The target was the bacterial ChsH2 C-terminal OB-fold domain-containing protein.

Target sequence: MPDSARPGLGAGILIFIHQGDLAMAKQVPLEEGYLVIPEGEGERPRLLGSYSPEAKKYFFPRRMQCPITETPVEDVELSSEGVLYSWTWVLMPFMGAAKMGDGKAHGVGQIDLPEGVRIQAVISGQMGDWEIGMPMGLVALPVKKKGDTELCTFGFEPIRKGE

Starting minibinder sequence: MKPTLEYVEKNWDEYLDYFEQYNGPKPKSAEELKELLKEYIKYVVYAPSEEDAGIFAVIIAIRARRIKR

The two are predicted to dock like this:
Amino acid sequence: MPDSARPGLGAGILIFIHQGDLAMAKQVPLEEGYLVIPEGEGERPRLLGSYSPEAKKYFFPRRMQCPITETPVEDVELSSEGVLYSWTWVLMPFMGAAKMGDGKAHGVGQIDLPEGVRIQAVISGQMGDWEIGMPMGLVALPVKKKGDTELCTFGFEPIRKGE
Amino acid sequence: MKPTLEYVEKNWDEYLDYFEQYNGPKPKSAEELKELLKEYIKYVVYAPSEEDAGIFAVIIAIRARRIKR
């Protein structure tokens, strides 16, 4: 029997993905107003920022007004892909549920988004995995667990062709 | 890099913006930020420049402060 969503068999059934058919862990942003985590498979999270029409510049995180001109800004979602500007290996473990690095150390990078915003974030992989200029994709990183929900910050991972 | 008060004051606005990005507890003074940089720069293995090394150290400090609350 179809679920109670009643899209109607043979008469225009709506296909609904039932919440109970998905993995039990749900990911939500650690802080509101910074990150959007879509529920769809294969979709990257997006950072929440601002655009200043007067300055013609983007900013992260969201701002109450343009920090350059002190004029109104527009709320925007920033690109989920950018290029690695710089990186380092940090000699301390990443704190949280997500596994980054080798358990004793982890990577941190600076990523240039197409909007001209530079983001500093944890990056997946180890020394030897990174080349300046490589494409990087935004990911949600679990850092705390609250019941059946994972509270996530953001990070970046290398984008591989054919993925 | 060797963080000095002069260096921190020169880059103050940029460093505070990083605290905004991670929603971390902001330092109360340039002296406090200098001490944070001094503490965390030793964990940075590599950076393309001294400026990037300082940025990485601040990012590490912010995340560490957020966890401690």
């Amino acid at each position: 029997m179809p679920d109670s969503a009643r899209p109607g068999l043979g008469a225009g059934i709506l296909i609904f993905i039932h919440q109970g058919d998905l993995a039990m862990a749900k990911q939500v942003p650690l802080e509101e107003g910074y990150l959007v985590i879509p529920e769809g498979e294969g979709e990257r999270p997006r950072l929440l920022g601002s655009y200043s029409p007067e300055a013609k510049k983007y900013f992260f995180p969201r701002r109450m007004q343009c920090p350059i001109t002190e004029t109104p800004v527009e709320d925007v979602e920033l690109s989920s892909e950018g290029v690695l500007y710089s990186w380092t290996w940090v000699l301390m473990p990443f704190m949280g549920a997500a596994k980054m690095g080798d358990g004793k150390a982890h990577g941190v990078g600076q990523i240039d988004l197409p909007e001209g915003v530079r983001i500093q974030a944890v990056i997946s992989g180890q020394m030897g995995d990174w080349e300046i200029g490589m494409p990087m994709g935004l990911v949600a990183l679990p850092v705390k667990k609250k019941g059946d929900t994972e509270l996530c910050t953001f990070g970046f991972e290398p984008i591989r062709k054919g993925e | 890099m060797k963080p000095t008060l002069e260096y921190v004051e020169k880059n103050w606005d940029e460093y505070l913006d990083y605290f905004e990005q991670y929603n971390g507890p902001k330092p109360k003074s340039a002296e406090e930020l200098k001490e944070l940089l001094k503490e965390y720069i030793k964990y940075v293995v590599y950076a393309p420049s001294e400026e990037d090394a300082g940025i990485f150290a601040v990012i590490i400090a912010i995340r560490a402060r957020r966890i401690k609350r």

All structures and binding outcomes here were predicted in silico, not measured.

## Variant 1: positions 17 and 66

The binder's mutations were D to E at position 17 and R to K at position 66. The original residues formed salt bridges with target R63 and E31, respectively. Predicted affinity was essentially unchanged, and the starting design remained the baseline. Both bridges survived, consistent with each mutation preserving charge.

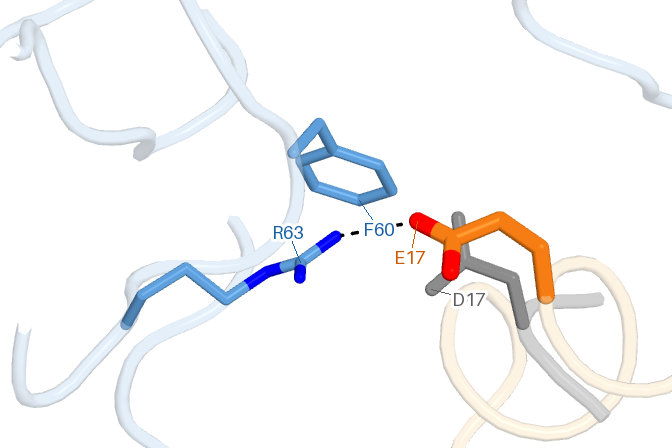
D to E at position 17 beside target F60 and R63, with the old side chain gray, the new one orange and target residues blue. The close-ups each come from a single predicted structure, whose polar contacts are dashed; the discussion ignores those that don't recur across predictions.

## Variant 2: position 56

F to W at position 56 replaced a helix 3 ring lying across target strand residues S86, W87, T88, V108, G109 and Q110. The modelled interface deteriorated. The variant could not be placed reliably, perhaps because the larger indole did not fit this patch.

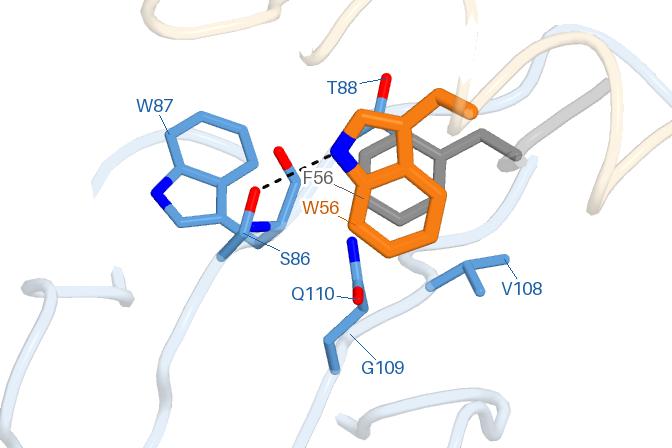
F to W at position 56, with target S86–T88 and V108–Q110.

## Variant 3: positions 46 and 66

Y to E at position 46 accompanied R to K at position 66. Binder Y46 had rested against target W87 and made a backbone hydrogen bond to T88, while binder R66 paired with target E31. Predicted affinity fell sharply, and the binding mode became uncertain. Since K66 had been tolerated earlier, the likelier cause was trading an aromatic contact for a charge.

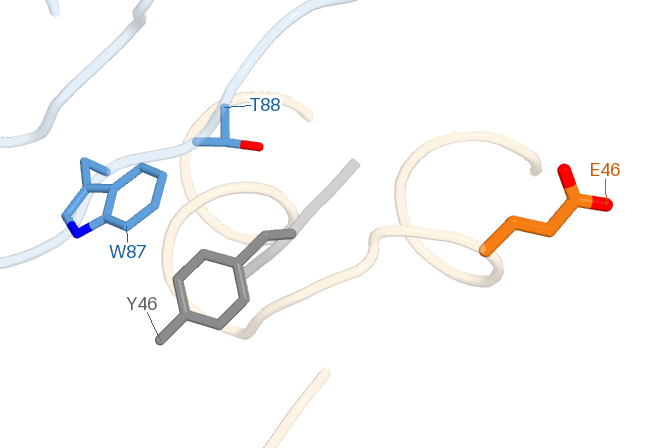
Y to E at position 46, overlaid on the baseline pose, with target W87 and T88.

## Variant 4: position 64

A to V at position 64 enlarged a helix 3 residue that had no consistent contact with the target. The modelled interface improved, making this the new baseline. Binder V64 just reached target M92. Extra nonpolar surface beside methionine may have helped, though the contact was marginal.

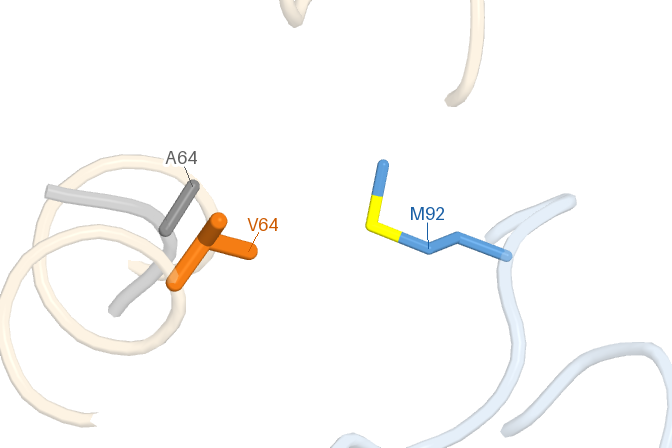
A to V at position 64, with target M92.

## Variant 5: position 55

I to D at position 55 replaced a helix 3 side chain that leaned against target Q120. This variant was predicted to bind worse. Binder D55 only grazed target Q110. Binder Q21 gained a hydrogen bond to the target's R118 backbone, but binder D52 lost its bond to target Q110, and binder V44 its packing against target T88. A short, charged side chain probably covered this surface poorly.

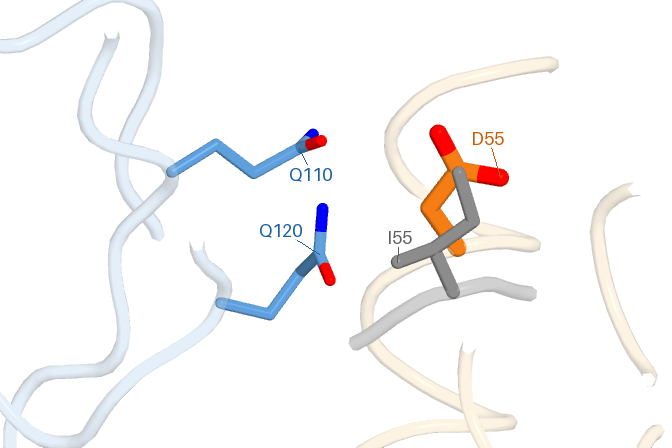
I to D at position 55, with target Q110 and Q120.

## Variant 6: position 4

T to S at position 4 removed a methyl group from a loop residue with no lasting target contact. The predicted effect was negative. Serine made no steady contact either, so the contacts did not explain the result.

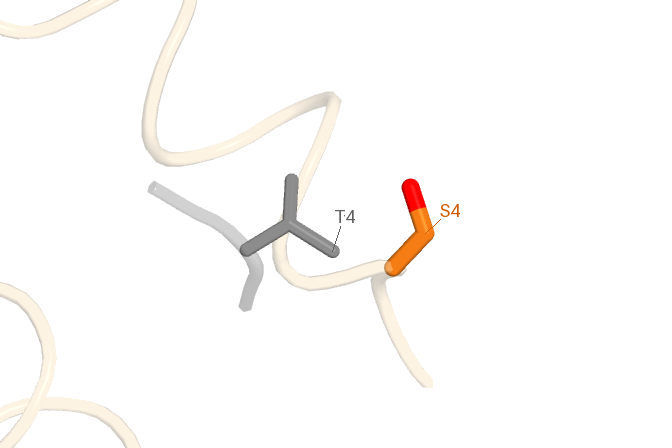
T to S at position 4, the baseline overlaid on the new pose, with no target residue close enough to draw.

## Variant 7: positions 45 and 52

The mutations were V to R at position 45 and D to Y at position 52. Binder V45 had shared a backbone hydrogen bond with target W89 and nestled against W89 and L91; binder D52 had hydrogen-bonded to target Q110. The variant was a much poorer predicted binder, with no dependable placement. Either charge beside hydrophobic residues or bulk at a polar contact could have been responsible.

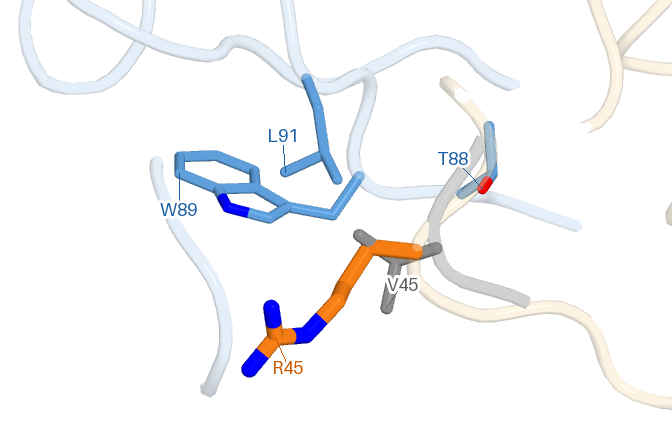
V to R at position 45, with target T88, W89 and L91.

## Variant 8: positions 22 and 44

Y to V at position 22 came with V to F at position 44. Binder Y22 had touched target Q120 and F154 and hydrogen-bonded to the Q120 backbone, while binder V44 sat against target T88. The modelled interface deteriorated severely, leaving the pose unresolved. Valine may have been too short, or phenylalanine too bulky.

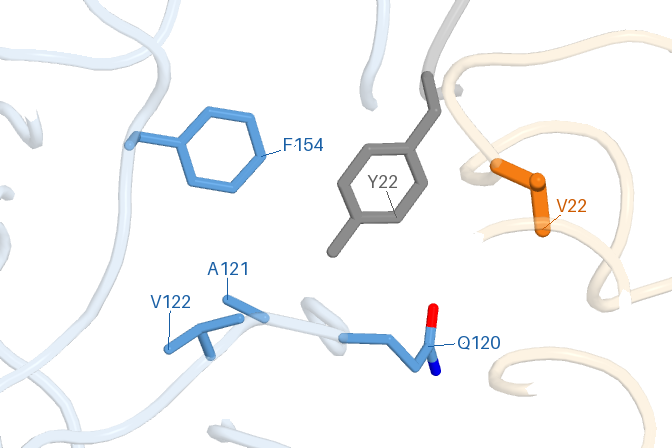
Y to V at position 22, with target Q120, A121, V122 and F154.

## Variant 9: positions 22 and 48

This variant combined Y to M at position 22 with P to K at position 48. Binder Y22 had engaged target Q120 and F154, and binder P48 had touched target S86. Predicted affinity rose, and both mutations entered the baseline.

Binder M22 only brushed target Q120, but binder K48 hydrogen-bonded to target Y85 and lay along Y85, S86 and I132. Binder D52 gained a hydrogen bond to target S86, while binder E20, N23 and V44 lost contacts with target Y34, E31 and T88, respectively. Lysine's reach plausibly helped, although neither mutation was tested alone.

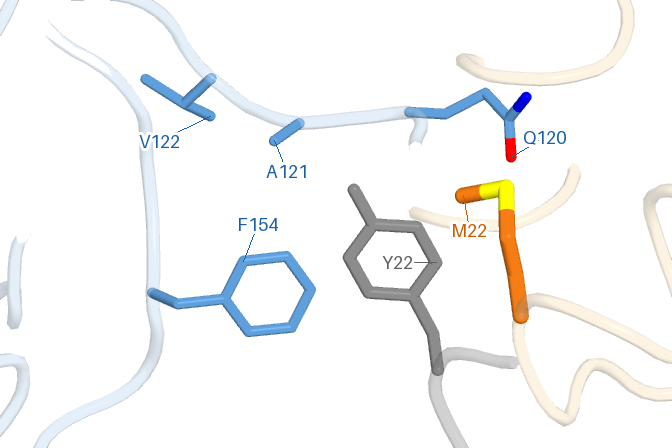
Y to M at position 22, with target Q120, A121, V122 and F154.

## Variant 10: position 45

V to W at position 45 enlarged the loop residue that met target W89 and L91. The predicted effect was neutral, and valine stayed. Tryptophan kept both contacts and the backbone hydrogen bond to target W89, suggesting room for a larger hydrophobic side chain but no reward for it.

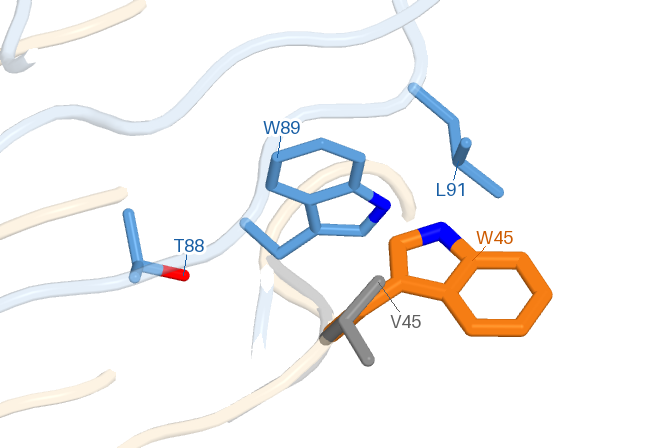
V to W at position 45, with target T88, W89 and L91.

## Variant 11: position 60

I to Y at position 60 replaced a helix 3 residue seated against target V90 and M92. The variant was predicted to bind much worse. Tyrosine kept those contacts and reached target H106, and binder K48 gained a hydrogen bond to the target's Y85 backbone. However, binder R63 and V64 lost their packing against target H106 and M92, respectively, so the ring probably crowded out its neighbours.

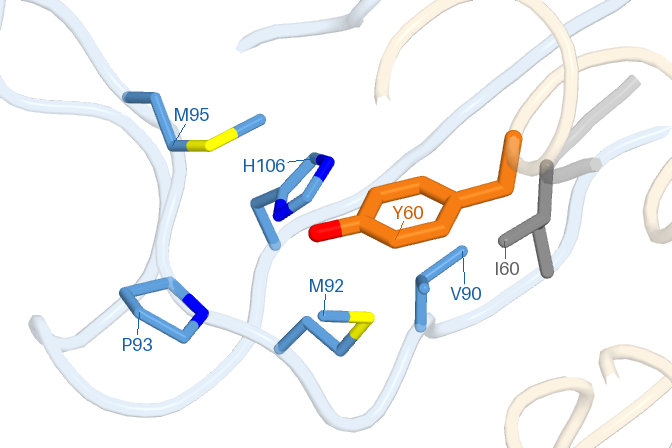
I to Y at position 60, with target V90, M92, P93, M95 and H106.

## Variant 12: positions 18, 21 and 43

The mutations were Y to F at position 18, Q to W at position 21 and Y to N at position 43. Binder Y18 had contacted target Q120, and binder Q21 had skimmed target F60, P61, R118 and Q120. Binder Y43 had covered target L91 and M92, with a backbone hydrogen bond to L91.

Predicted affinity fell steeply, and no trustworthy complex emerged. Losing the ring over a hydrophobic loop was one plausible cause, but the three effects could not be separated.

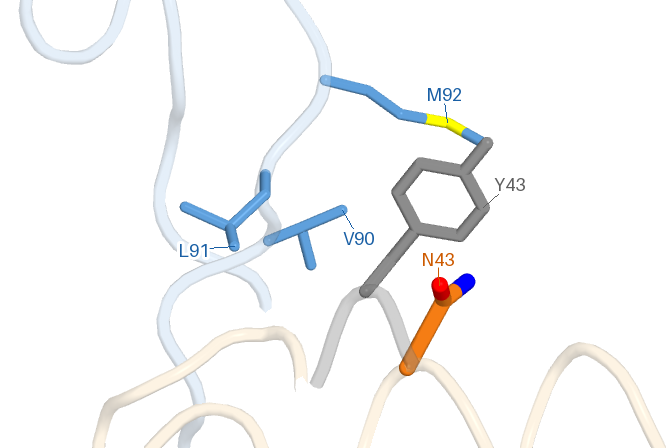
Y to N at position 43, overlaid on the baseline pose, with target V90, L91 and M92.

## Variant 13: positions 19, 44 and 52

F to M at position 19 joined V to L at position 44 and D to S at position 52. Binder F19 had no regular target contact, V44 lightly touched target T88 and W89, and binder D52 hydrogen-bonded to target S86. The predicted effect was positive, and all three mutations were carried forward.

Binder M19 stayed off the interface, L44 reached target V90, and binder S52 hydrogen-bonded to target Q110. Binder Q21 gained a backbone hydrogen bond to target Y34 and contact with target R63, and binder M22 settled against target Y34. Binder Y18 left target Q120, while binder K48 lost a hydrogen bond to target Y85 and contact with I132. Leucine's reach and serine's compactness may have let the binder seat better, but no single mutation could be credited.

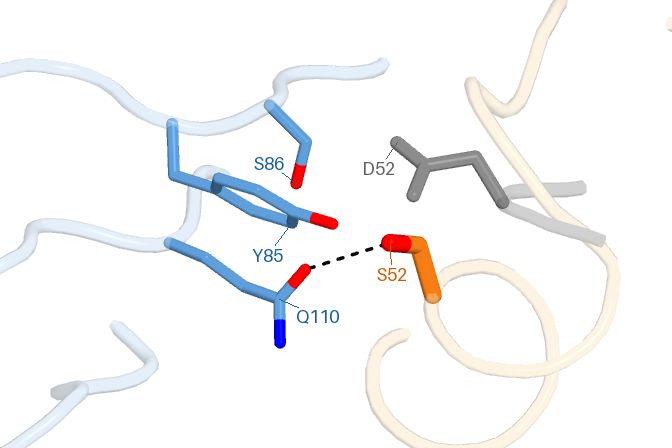
D to S at position 52, with target Y85, S86 and Q110.

## Variant 14: positions 21 and 22

Q to I at position 21 was paired with M to Y at position 22. Binder Q21 had touched target P61 and R63 and made a backbone hydrogen bond to Y34; binder M22 had lain among target Y34, F60, P61 and F154. The modelled interface deteriorated greatly.

The binder moved, leaving its I21 against only target P61 and its Y22 against target F60 and P61. Binder D17, N23 and R63 lost their salt bridge to target R63, hydrogen bond to target E31 and packing against target H106, respectively. Tyrosine had served at 22 in earlier baselines, so either it no longer suited the adjusted interface or isoleucine was the problem.

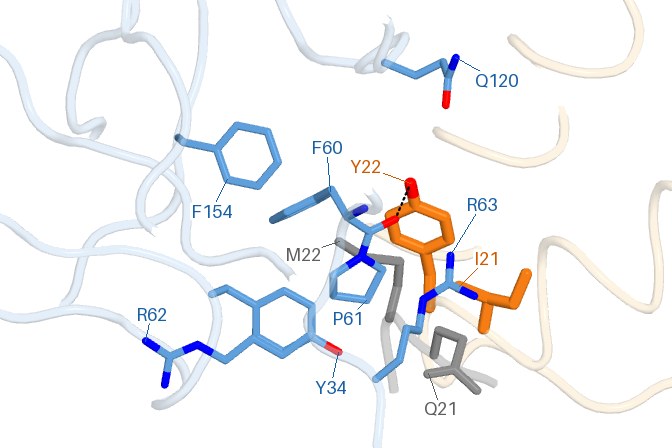
M to Y at position 22 and Q to I at position 21, with target Y34, F60–R63, Q120 and F154.

## Variant 15: positions 56 and 68

The mutations were F to I at position 56 and K to Y at position 68. Binder F56 had spanned target S86–T88 and V108–Q110, whereas binder K68 only grazed target M95. This was a far poorer predicted binder, and its position on the target was uncertain. Losing the flat, extensively engaged ring seemed the likelier cause, though it was not isolated.

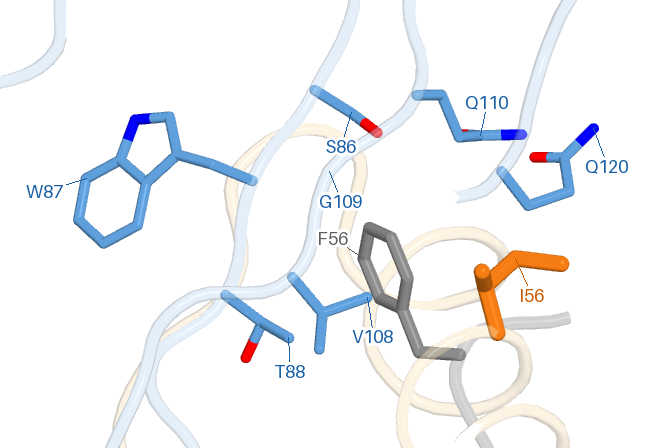
F to I at position 56, with target S86–T88, V108–Q110 and Q120.

## Variant 16: position 45

V to K at position 45 replaced the residue that lay against target W89 and L91 and paired with the W89 backbone. Predicted affinity fell dramatically, with no reliable pose. Given the tolerance of tryptophan and the loss with the arginine-containing variant, positive charge seemed more troublesome here than size.

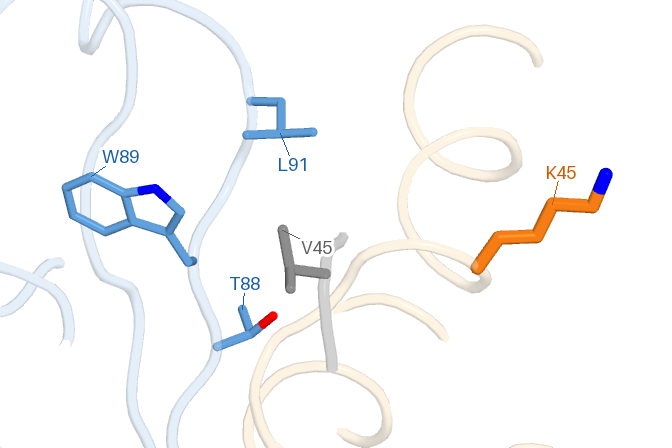
V to K at position 45, overlaid on the baseline pose, with target T88, W89 and L91.

## Variant 17: position 15

Y to W at position 15 altered a helix 1 residue with no persistent target contact. The predicted effect was strongly negative. Tryptophan also stayed off the interface, yet the binder shifted. Its D17 lost the salt bridge to target R63, and its Q21 lost contact with target Y34 and P61. The larger ring may have disturbed helix 1 from within the binder.

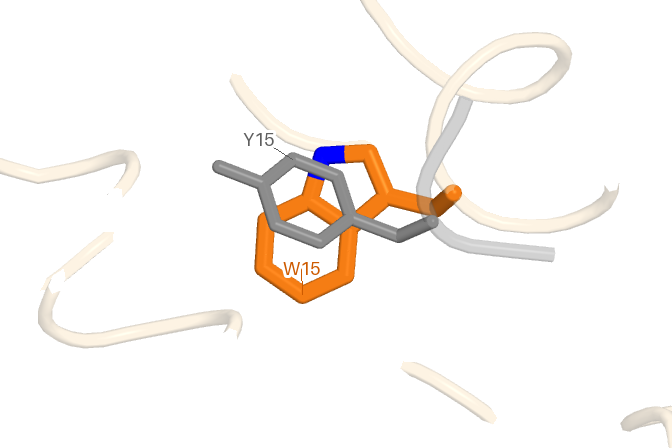
Y to W at position 15, the baseline overlaid on the new pose, with no target residue close enough to draw.

## Variant 18: positions 1, 45 and 55

M to G at position 1 accompanied V to K at position 45 and I to D at position 55. Binder M1 had no stable target contact, V45 met target W89 and L91, and binder I55 met target Q110 and Q120. The variant was predicted to bind far worse and could not be positioned with confidence. The mutations at 45 and 55 had each been unfavorable alone, which probably accounted for the result.

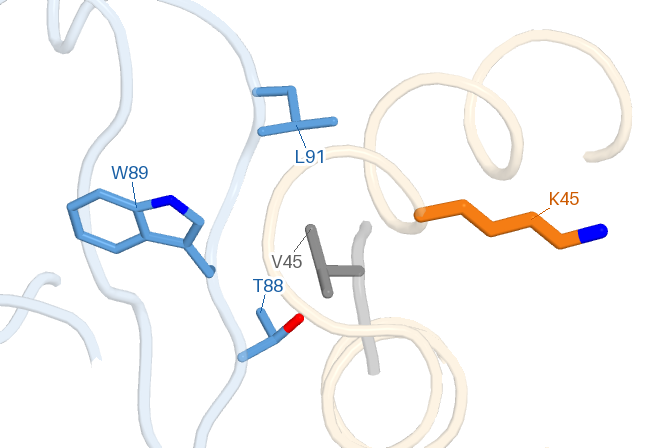
V to K at position 45, overlaid on the baseline pose, with target T88, W89 and L91.

## What the predictions favored

The best design was variant 13, which differed from the start by M19, M22, L44, K48, S52 and V64. It was a far better predicted binder, with a confidently modelled interface.

Final sequence: MKPTLEYVEKNWDEYLDYMEQMNGPKPKSAEELKELLKEYIKYLVYAKSEESAGIFAVIIAIRVRRIKR

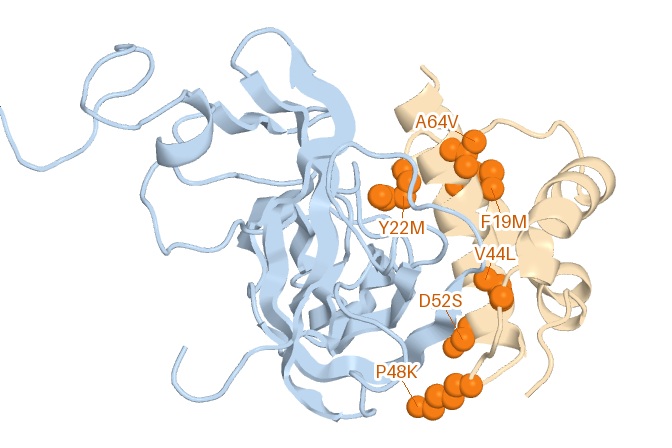
The final complex, with the target pale blue, the binder pale orange and side chains that differ from the start as orange spheres.

The predictions favored a binder segment running along target T88–M92, held by backbone hydrogen bonds from binder positions 43, 45 and 46. The preferred side chains were aromatic at 43 and 46, leucine at 44, and hydrophobic at 45, where valine and tryptophan performed alike.

On binder helix 3, they favored phenylalanine at 56 across the target's strands, with aliphatic residues at 55, 60 and 64. Flexible methionine at 22 suited the target's Y34, F60, P61 and F154 patch, and lysine at 48 suited target Y85 and S86, though both arrived together. Polar anchors in the final model linked an acidic residue at 17 to target R63, a basic residue at 66 to target E31, binder Q21 to target Y34 and binder S52 to target Q110.

The predictions argued against positive charge at 45, aspartate at 55, probably glutamate at 46, and extra bulk at 56 or 60. They also counselled caution at binder positions 4 and 15, where mutations lowered predicted affinity without any steady contact with the target.